The starting design is an 88-residue minibinder that lays three strands and their nearby loops against its target, an N-acetyltransferase from Bacteroidota.

Target sequence: MQIRQSEEGEEGRFFAVDGEEEIGGMYYTYAPDGKMIIDHTEVSEAYEGKGIGKELLSSLVDFVRVKKIKVIPHCTYAVAVFKKTSSWQDVLADH

Starting binder: QSLRELYRRLFERALREQGIEIIRLSAREDRFDGRPRVRFILFARYDGRPYRFFAIAADGEAELGNSEELPDAILEAFRRFAELVRRQ

The target offers a largely acidic face made mostly of strands. The binder's Arg24, Arg28, Arg37 and Arg52 form salt bridges there, between them reaching target Glu8, Glu11, Asp39 and Glu42. Binder Phe32 rests on a patch around target Ile23 and Val43, while binder Phe54 lies against target Tyr27 and His40. All structures and binding effects here are computed predictions, so experiments might show something different.

Assume Arg39→Met is introduced into the binder. Is binding predicted to drop? Yes, it is. The arginine lies against target Tyr27, despite the like charge of target Arg13 nearby. Methionine would remove that repulsion, but this variant cannot be placed reliably on the target, so contacts cannot explain the loss. The starting design remains the incumbent, the best design so far, on which the next trial builds.

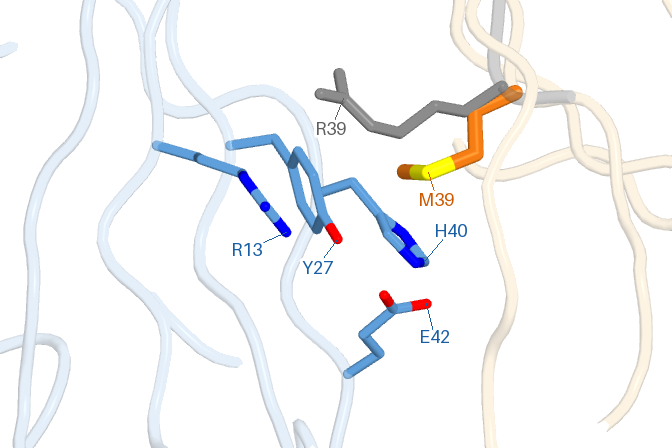
Arg39→Met is shown with the old side chain in gray, the new one in orange, and target Arg13, Tyr27, His40 and Glu42 in blue. Each close-up shows one of several predicted models, with close polar atoms joined by dashes; the text goes by what most predictions agree on, which may be fewer bonds.

Should Asp33→Ala be avoided? No, it boosts predicted binding and is kept. In this binder loop, aspartate hydrogen-bonds to target Ser44 but sits near the negative target Glu21. Alanine makes a backbone-to-backbone hydrogen bond with target Glu22, binder Gly34 gains a backbone bond to target Glu21, and binder Arg24 pairs with target Glu10. Removing the repulsion probably lets the loop settle against the target's strand.

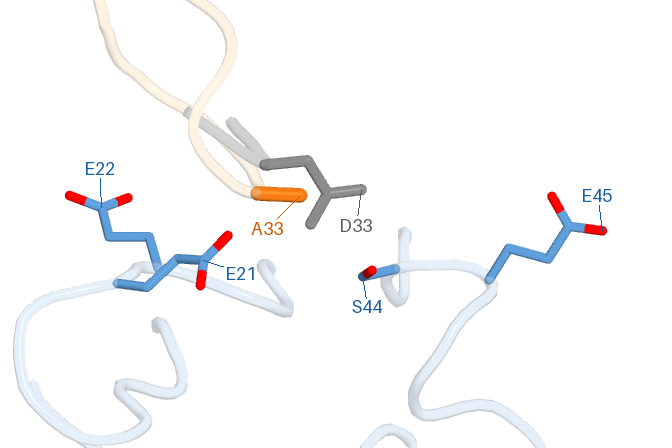
Asp33→Ala is shown near target Glu21, Glu22 and Ser44.

Is Ile41→Asn harmful or helpful? Harmful, according to the prediction. On the binder's second strand, isoleucine touches target Thr29, whereas asparagine leans on target Glu11. Salt bridges from binder Arg24 to target Glu10 and from binder Arg52 to target Asp39 disappear, suggesting that the nonpolar side chain helps position its neighbors.

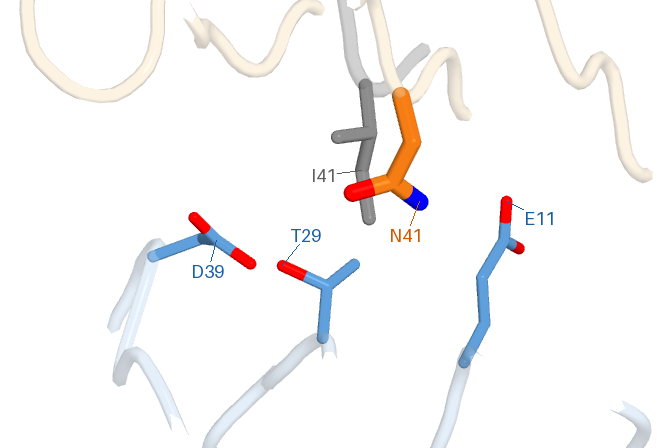
Ile41→Asn is shown with target Glu11, Thr29 and Asp39.

Does Arg28→Lys compromise binding relative to the incumbent? No, it is predicted to roughly match it. Lysine preserves this first-strand position's salt bridges to target Glu8 and Glu11, though packing against Glu8 is lost, so positive charge seems to be the main requirement. With no gain, arginine stays.

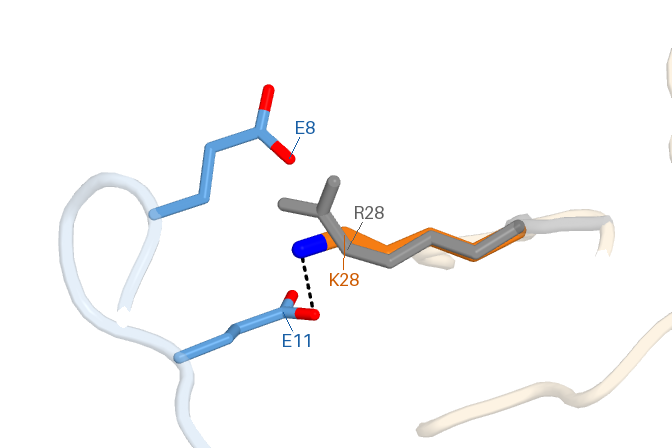
Arg28→Lys is shown facing target Glu8 and Glu11.

Suppose the next trial makes Ala33→Pro. Is binding expected to fall? Yes, it is expected to fall. Proline only grazes target Glu21, Glu22 and Ser44, and the backbone bonds made by binder Ala33 and Gly34 are gone. Proline has no amide hydrogen and restricts the backbone, either of which could spoil the loop's fit.

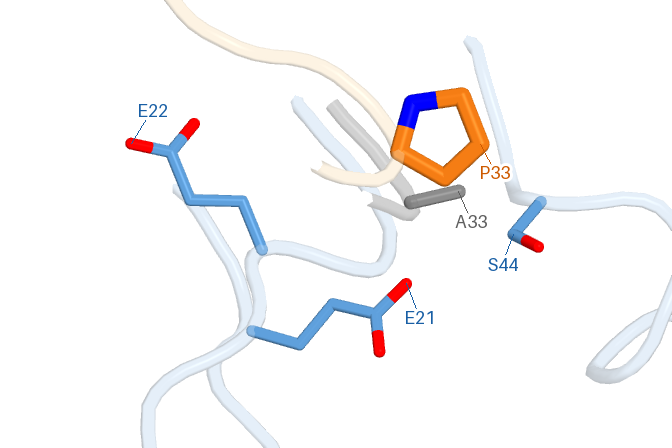
Ala33→Pro is shown beside target Glu21, Glu22 and Ser44.

Should Arg39→Ala together with Ile41→Tyr be avoided? Yes, predicted binding drops sharply. Alanine gives up the arginine's contact with target Tyr27. Tyrosine reaches target Glu11 and Tyr27 as well as Thr29, yet binder Arg52 loses its bonds to target Thr29 and Asp39. The larger ring may crowd the site, but the trial cannot separate the two substitutions.

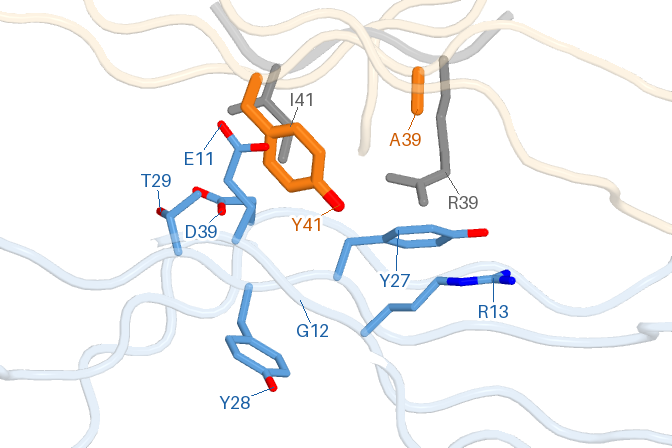
Arg39→Ala and Ile41→Tyr are shown with target Glu11, Arg13, Tyr27, Thr29 and Asp39.

Is Phe54→Tyr harmful or helpful? Very harmful, the model suggests. On the binder's third strand, phenylalanine meets target Tyr27 and His40. Tyrosine keeps His40 but trades Tyr27 for target Asp39, and binder Arg24 and Gly34 lose contacts elsewhere. Accommodating the added hydroxyl may pull the ring away from a favorable aromatic partner.

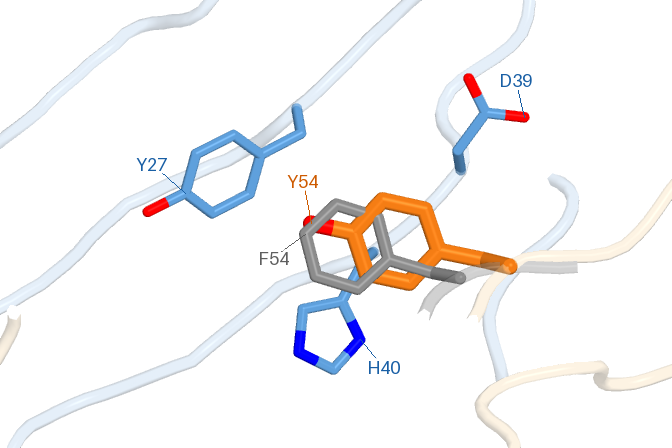
Phe54→Tyr is shown against target Tyr27, Asp39 and His40.

Does Phe32→His compromise binding relative to the incumbent? Yes, and the predicted loss is large. From the binder's first strand, phenylalanine covers target Ile23, Gly24, Glu42, Val43 and Ser44. Histidine finds no lasting contact, and the adjoining binder loop loses its backbone bonds. A smaller, more polar ring appears unable to anchor this region.

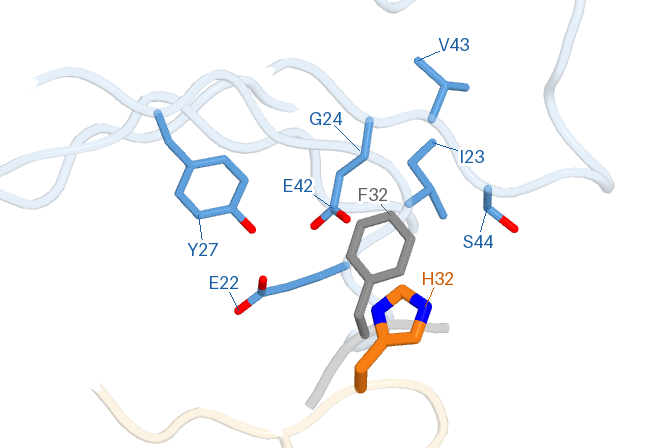
Phe32→His is shown with target Ile23, Gly24, Glu42, Val43 and Ser44.

Assume Glu68→Ser is introduced. Is binding predicted to drop? No, it is predicted to stay about level. The loop glutamate hydrogen-bonds to target His74 and rests against it, while the shorter serine merely brushes it. The glutamate's interaction seems to add little overall, and the incumbent is unchanged.

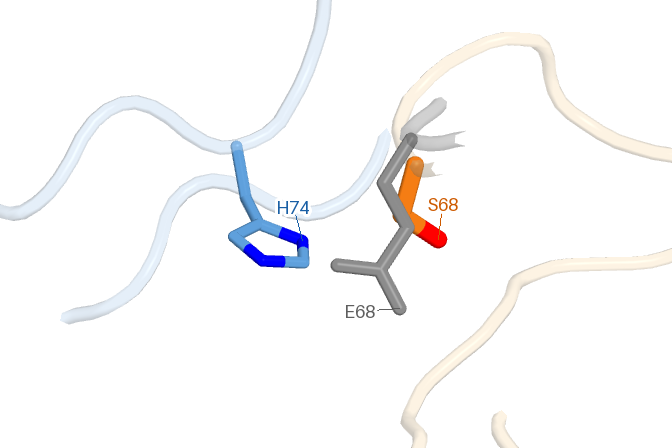
Glu68→Ser is shown next to target His74.

Should Asp30→Gln be avoided? No, it improves modelled binding and joins the incumbent. Aspartate on the binder's first strand puts a negative charge near target Glu22. Glutamine, neutral and longer, hydrogen-bonds to both that glutamate and target Tyr27. The likely benefit is that a repulsion becomes an attraction.

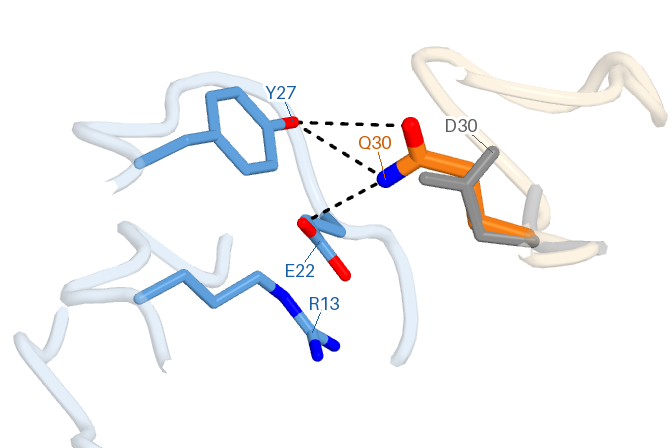
Asp30→Gln is shown with target Arg13, Glu22 and Tyr27.

With binder Gln30 in place, is Ile41→Asn harmful or helpful? Harmful in the prediction, this time severely. Again the side chain exchanges target Thr29 for Glu11. Binder Arg52 loses its hydrogen bond to target Thr29, and binder Gln30 its bond to target Glu22, which supports the idea that isoleucine steadies the surrounding polar contacts.

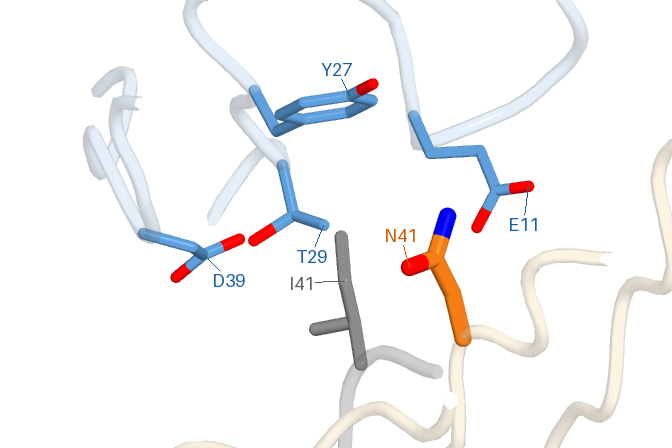
Ile41→Asn is shown among target Glu11, Tyr27, Thr29 and Asp39.

Does Gly65→Lys compromise binding relative to the incumbent? No, it is a predicted improvement and is carried forward. Glycine in this binder loop scarcely reaches target His40, whereas lysine lies against it. The long side chain probably fills unused space, and its charge suits the acidic surroundings.

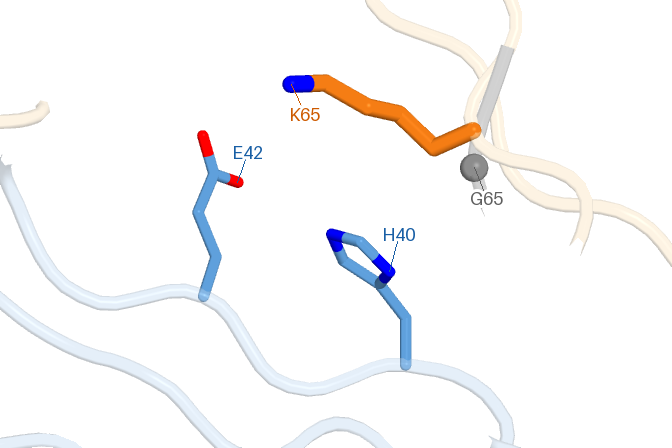
Gly65→Lys is shown near target His40 and Glu42.

Suppose Ser26→Asn and Arg28→Asn are made together. Is binding expected to fall? Yes, a steep fall is expected. Binder position 26 still touches target Glu11 but no longer hydrogen-bonds to it. Binder position 28 exchanges its salt bridges with target Glu8 and Glu11 for a hydrogen bond to Glu11. The missing charge is a plausible cause, though either substitution could contribute.

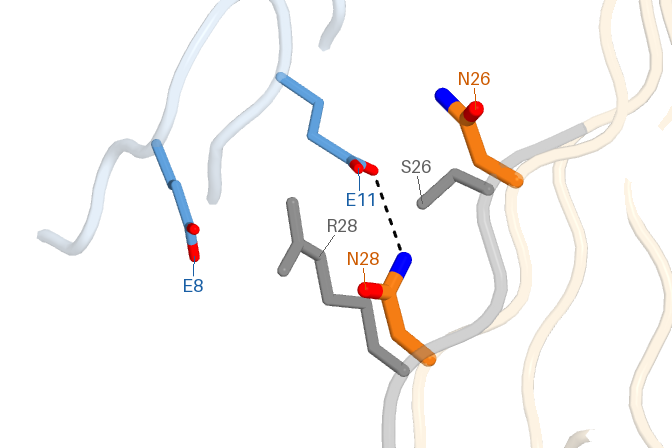
Ser26→Asn and Arg28→Asn are shown facing target Glu8 and Glu11.

Should Arg28→Asp be avoided? Yes, computed binding is far weaker. Arginine pairs with target Glu8 and Glu11, while aspartate holds no stable contact and is presumably repelled by them. Binder Arg37 also loses its hydrogen bond to target Tyr27. Since lysine is tolerated at binder position 28, this points to a need for positive charge.

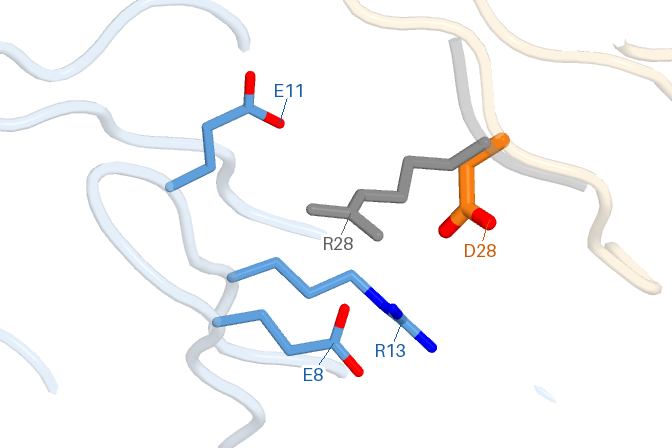
Arg28→Asp is shown with target Glu8, Glu11 and Arg13.

Is Arg37→Lys harmful or helpful? Strongly harmful, by the model's account. Arginine on the binder's second strand both pairs with target Glu42 and hydrogen-bonds to target Tyr27. Lysine keeps only the salt bridge. Here charge alone seems insufficient, perhaps because arginine's broad guanidinium group can serve both partners at once.

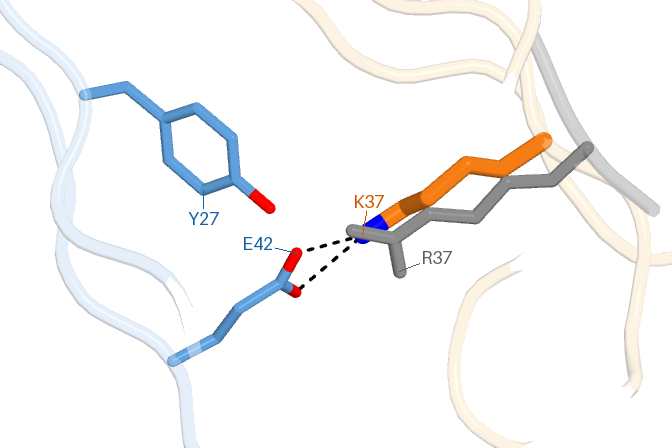
Arg37→Lys is shown beside target Tyr27 and Glu42.

Do Arg24→Phe and Glu68→His together compromise binding relative to the incumbent? No, they are predicted to improve it, and both are kept. On the first strand, arginine's contact with target Glu10 and salt bridge to Glu11 give way to a ring lying across target Glu11 and Thr29. Histidine stays against target His74, as glutamate does, but bonds to its backbone, and binder Arg52 also gains a backbone hydrogen bond with His74. Neither substitution is tested alone, so the credit cannot be divided.

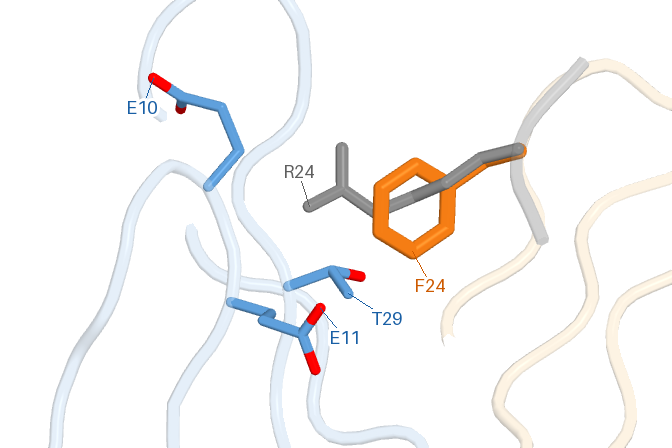
Arg24→Phe is shown with target Glu10, Glu11 and Thr29.

Assume Arg28→Pro and Arg39→Phe are introduced. Is binding predicted to drop? Yes, the predicted drop is large. The arginines being replaced engage target Glu8, Glu11 and Tyr27, but the variant has no dependable modelled arrangement whose contacts could be compared. Lost charge and a proline within a strand are reasonable suspects, without clearing the phenylalanine.

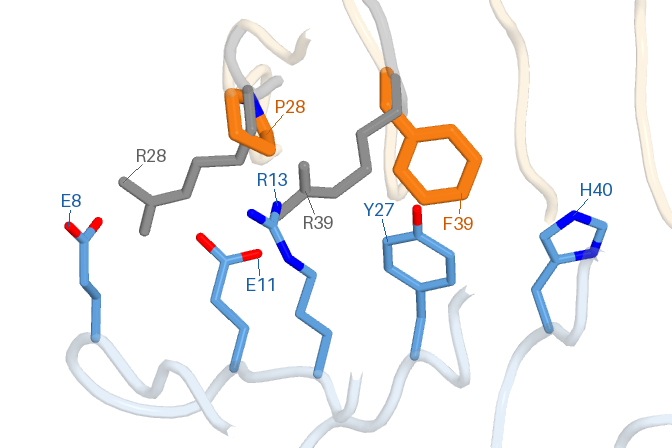
Arg28→Pro and Arg39→Phe are shown with target Glu8, Glu11, Arg13 and Tyr27.

Should Arg52→Lys be avoided? Yes, predicted binding falls a long way. At this third-strand position, lysine retains the hydrogen bond to target Thr29 and the salt bridge to target Asp39. It loses arginine's contacts with target Ile37 and His74, including the backbone bond, and binder His68 also lets go of His74. Arginine's reach and flat end probably hold this cluster together.

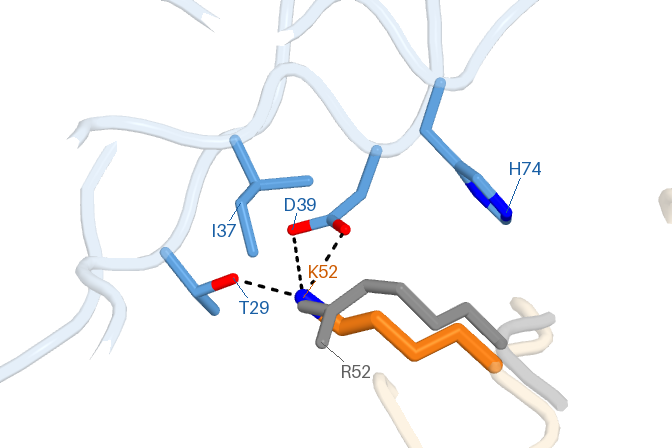
Arg52→Lys is shown among target Thr29, Ile37, Asp39 and His74.

The best design overall carries Arg24→Phe, Asp30→Gln, Asp33→Ala, Gly65→Lys and Glu68→His. It is predicted to bind far better than the start, and its interface is modelled with confidence.

Final binder: QSLRELYRRLFERALREQGIEIIFLSAREQRFAGRPRVRFILFARYDGRPYRFFAIAADGEAELKNSHELPDAILEAFRRFAELVRRQ

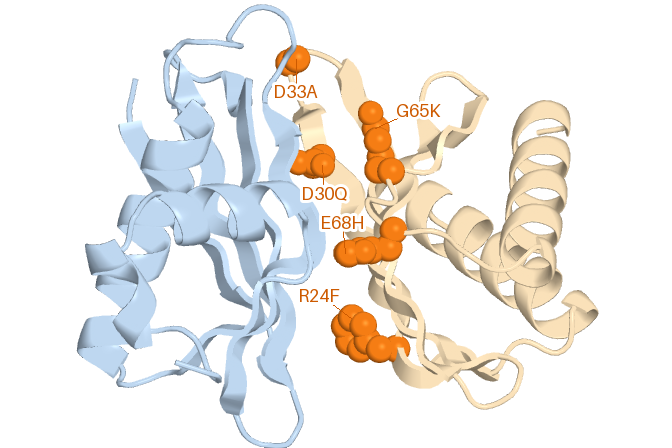
The whole final complex is shown with the target in pale blue, the binder in pale orange, and side chains that differ from the start as orange spheres.

The predictions favor a binder that meets this acidic face with well-placed positive charges. Binder position 28 accepts arginine or lysine opposite target Glu8 and Glu11, while positions 37 and 52 prefer arginine, apparently for contacts beyond the salt bridge. Binder Lys65 adds contact with target His40 and, in the final design, pairs with target Glu42. Binder Arg39 is best retained despite its positive neighbor, since every variant replacing it fares worse.

They also favor nonpolar anchors on the binder: Phe32 by target Ile23 and Gly24, Ile41 on target Thr29, and Phe54 on target Tyr27 and His40. Near target Glu21 and Glu22, the preferred binder residues are neutral, with Gln30 bonding through its side chain and Ala33 through its backbone. Binder Phe24 and His68 are favored as a pair. The things to avoid, by these predictions, are acidic side chains facing the target's glutamates, more polar replacements for the anchors, and proline in the loop that bonds to the target's backbone.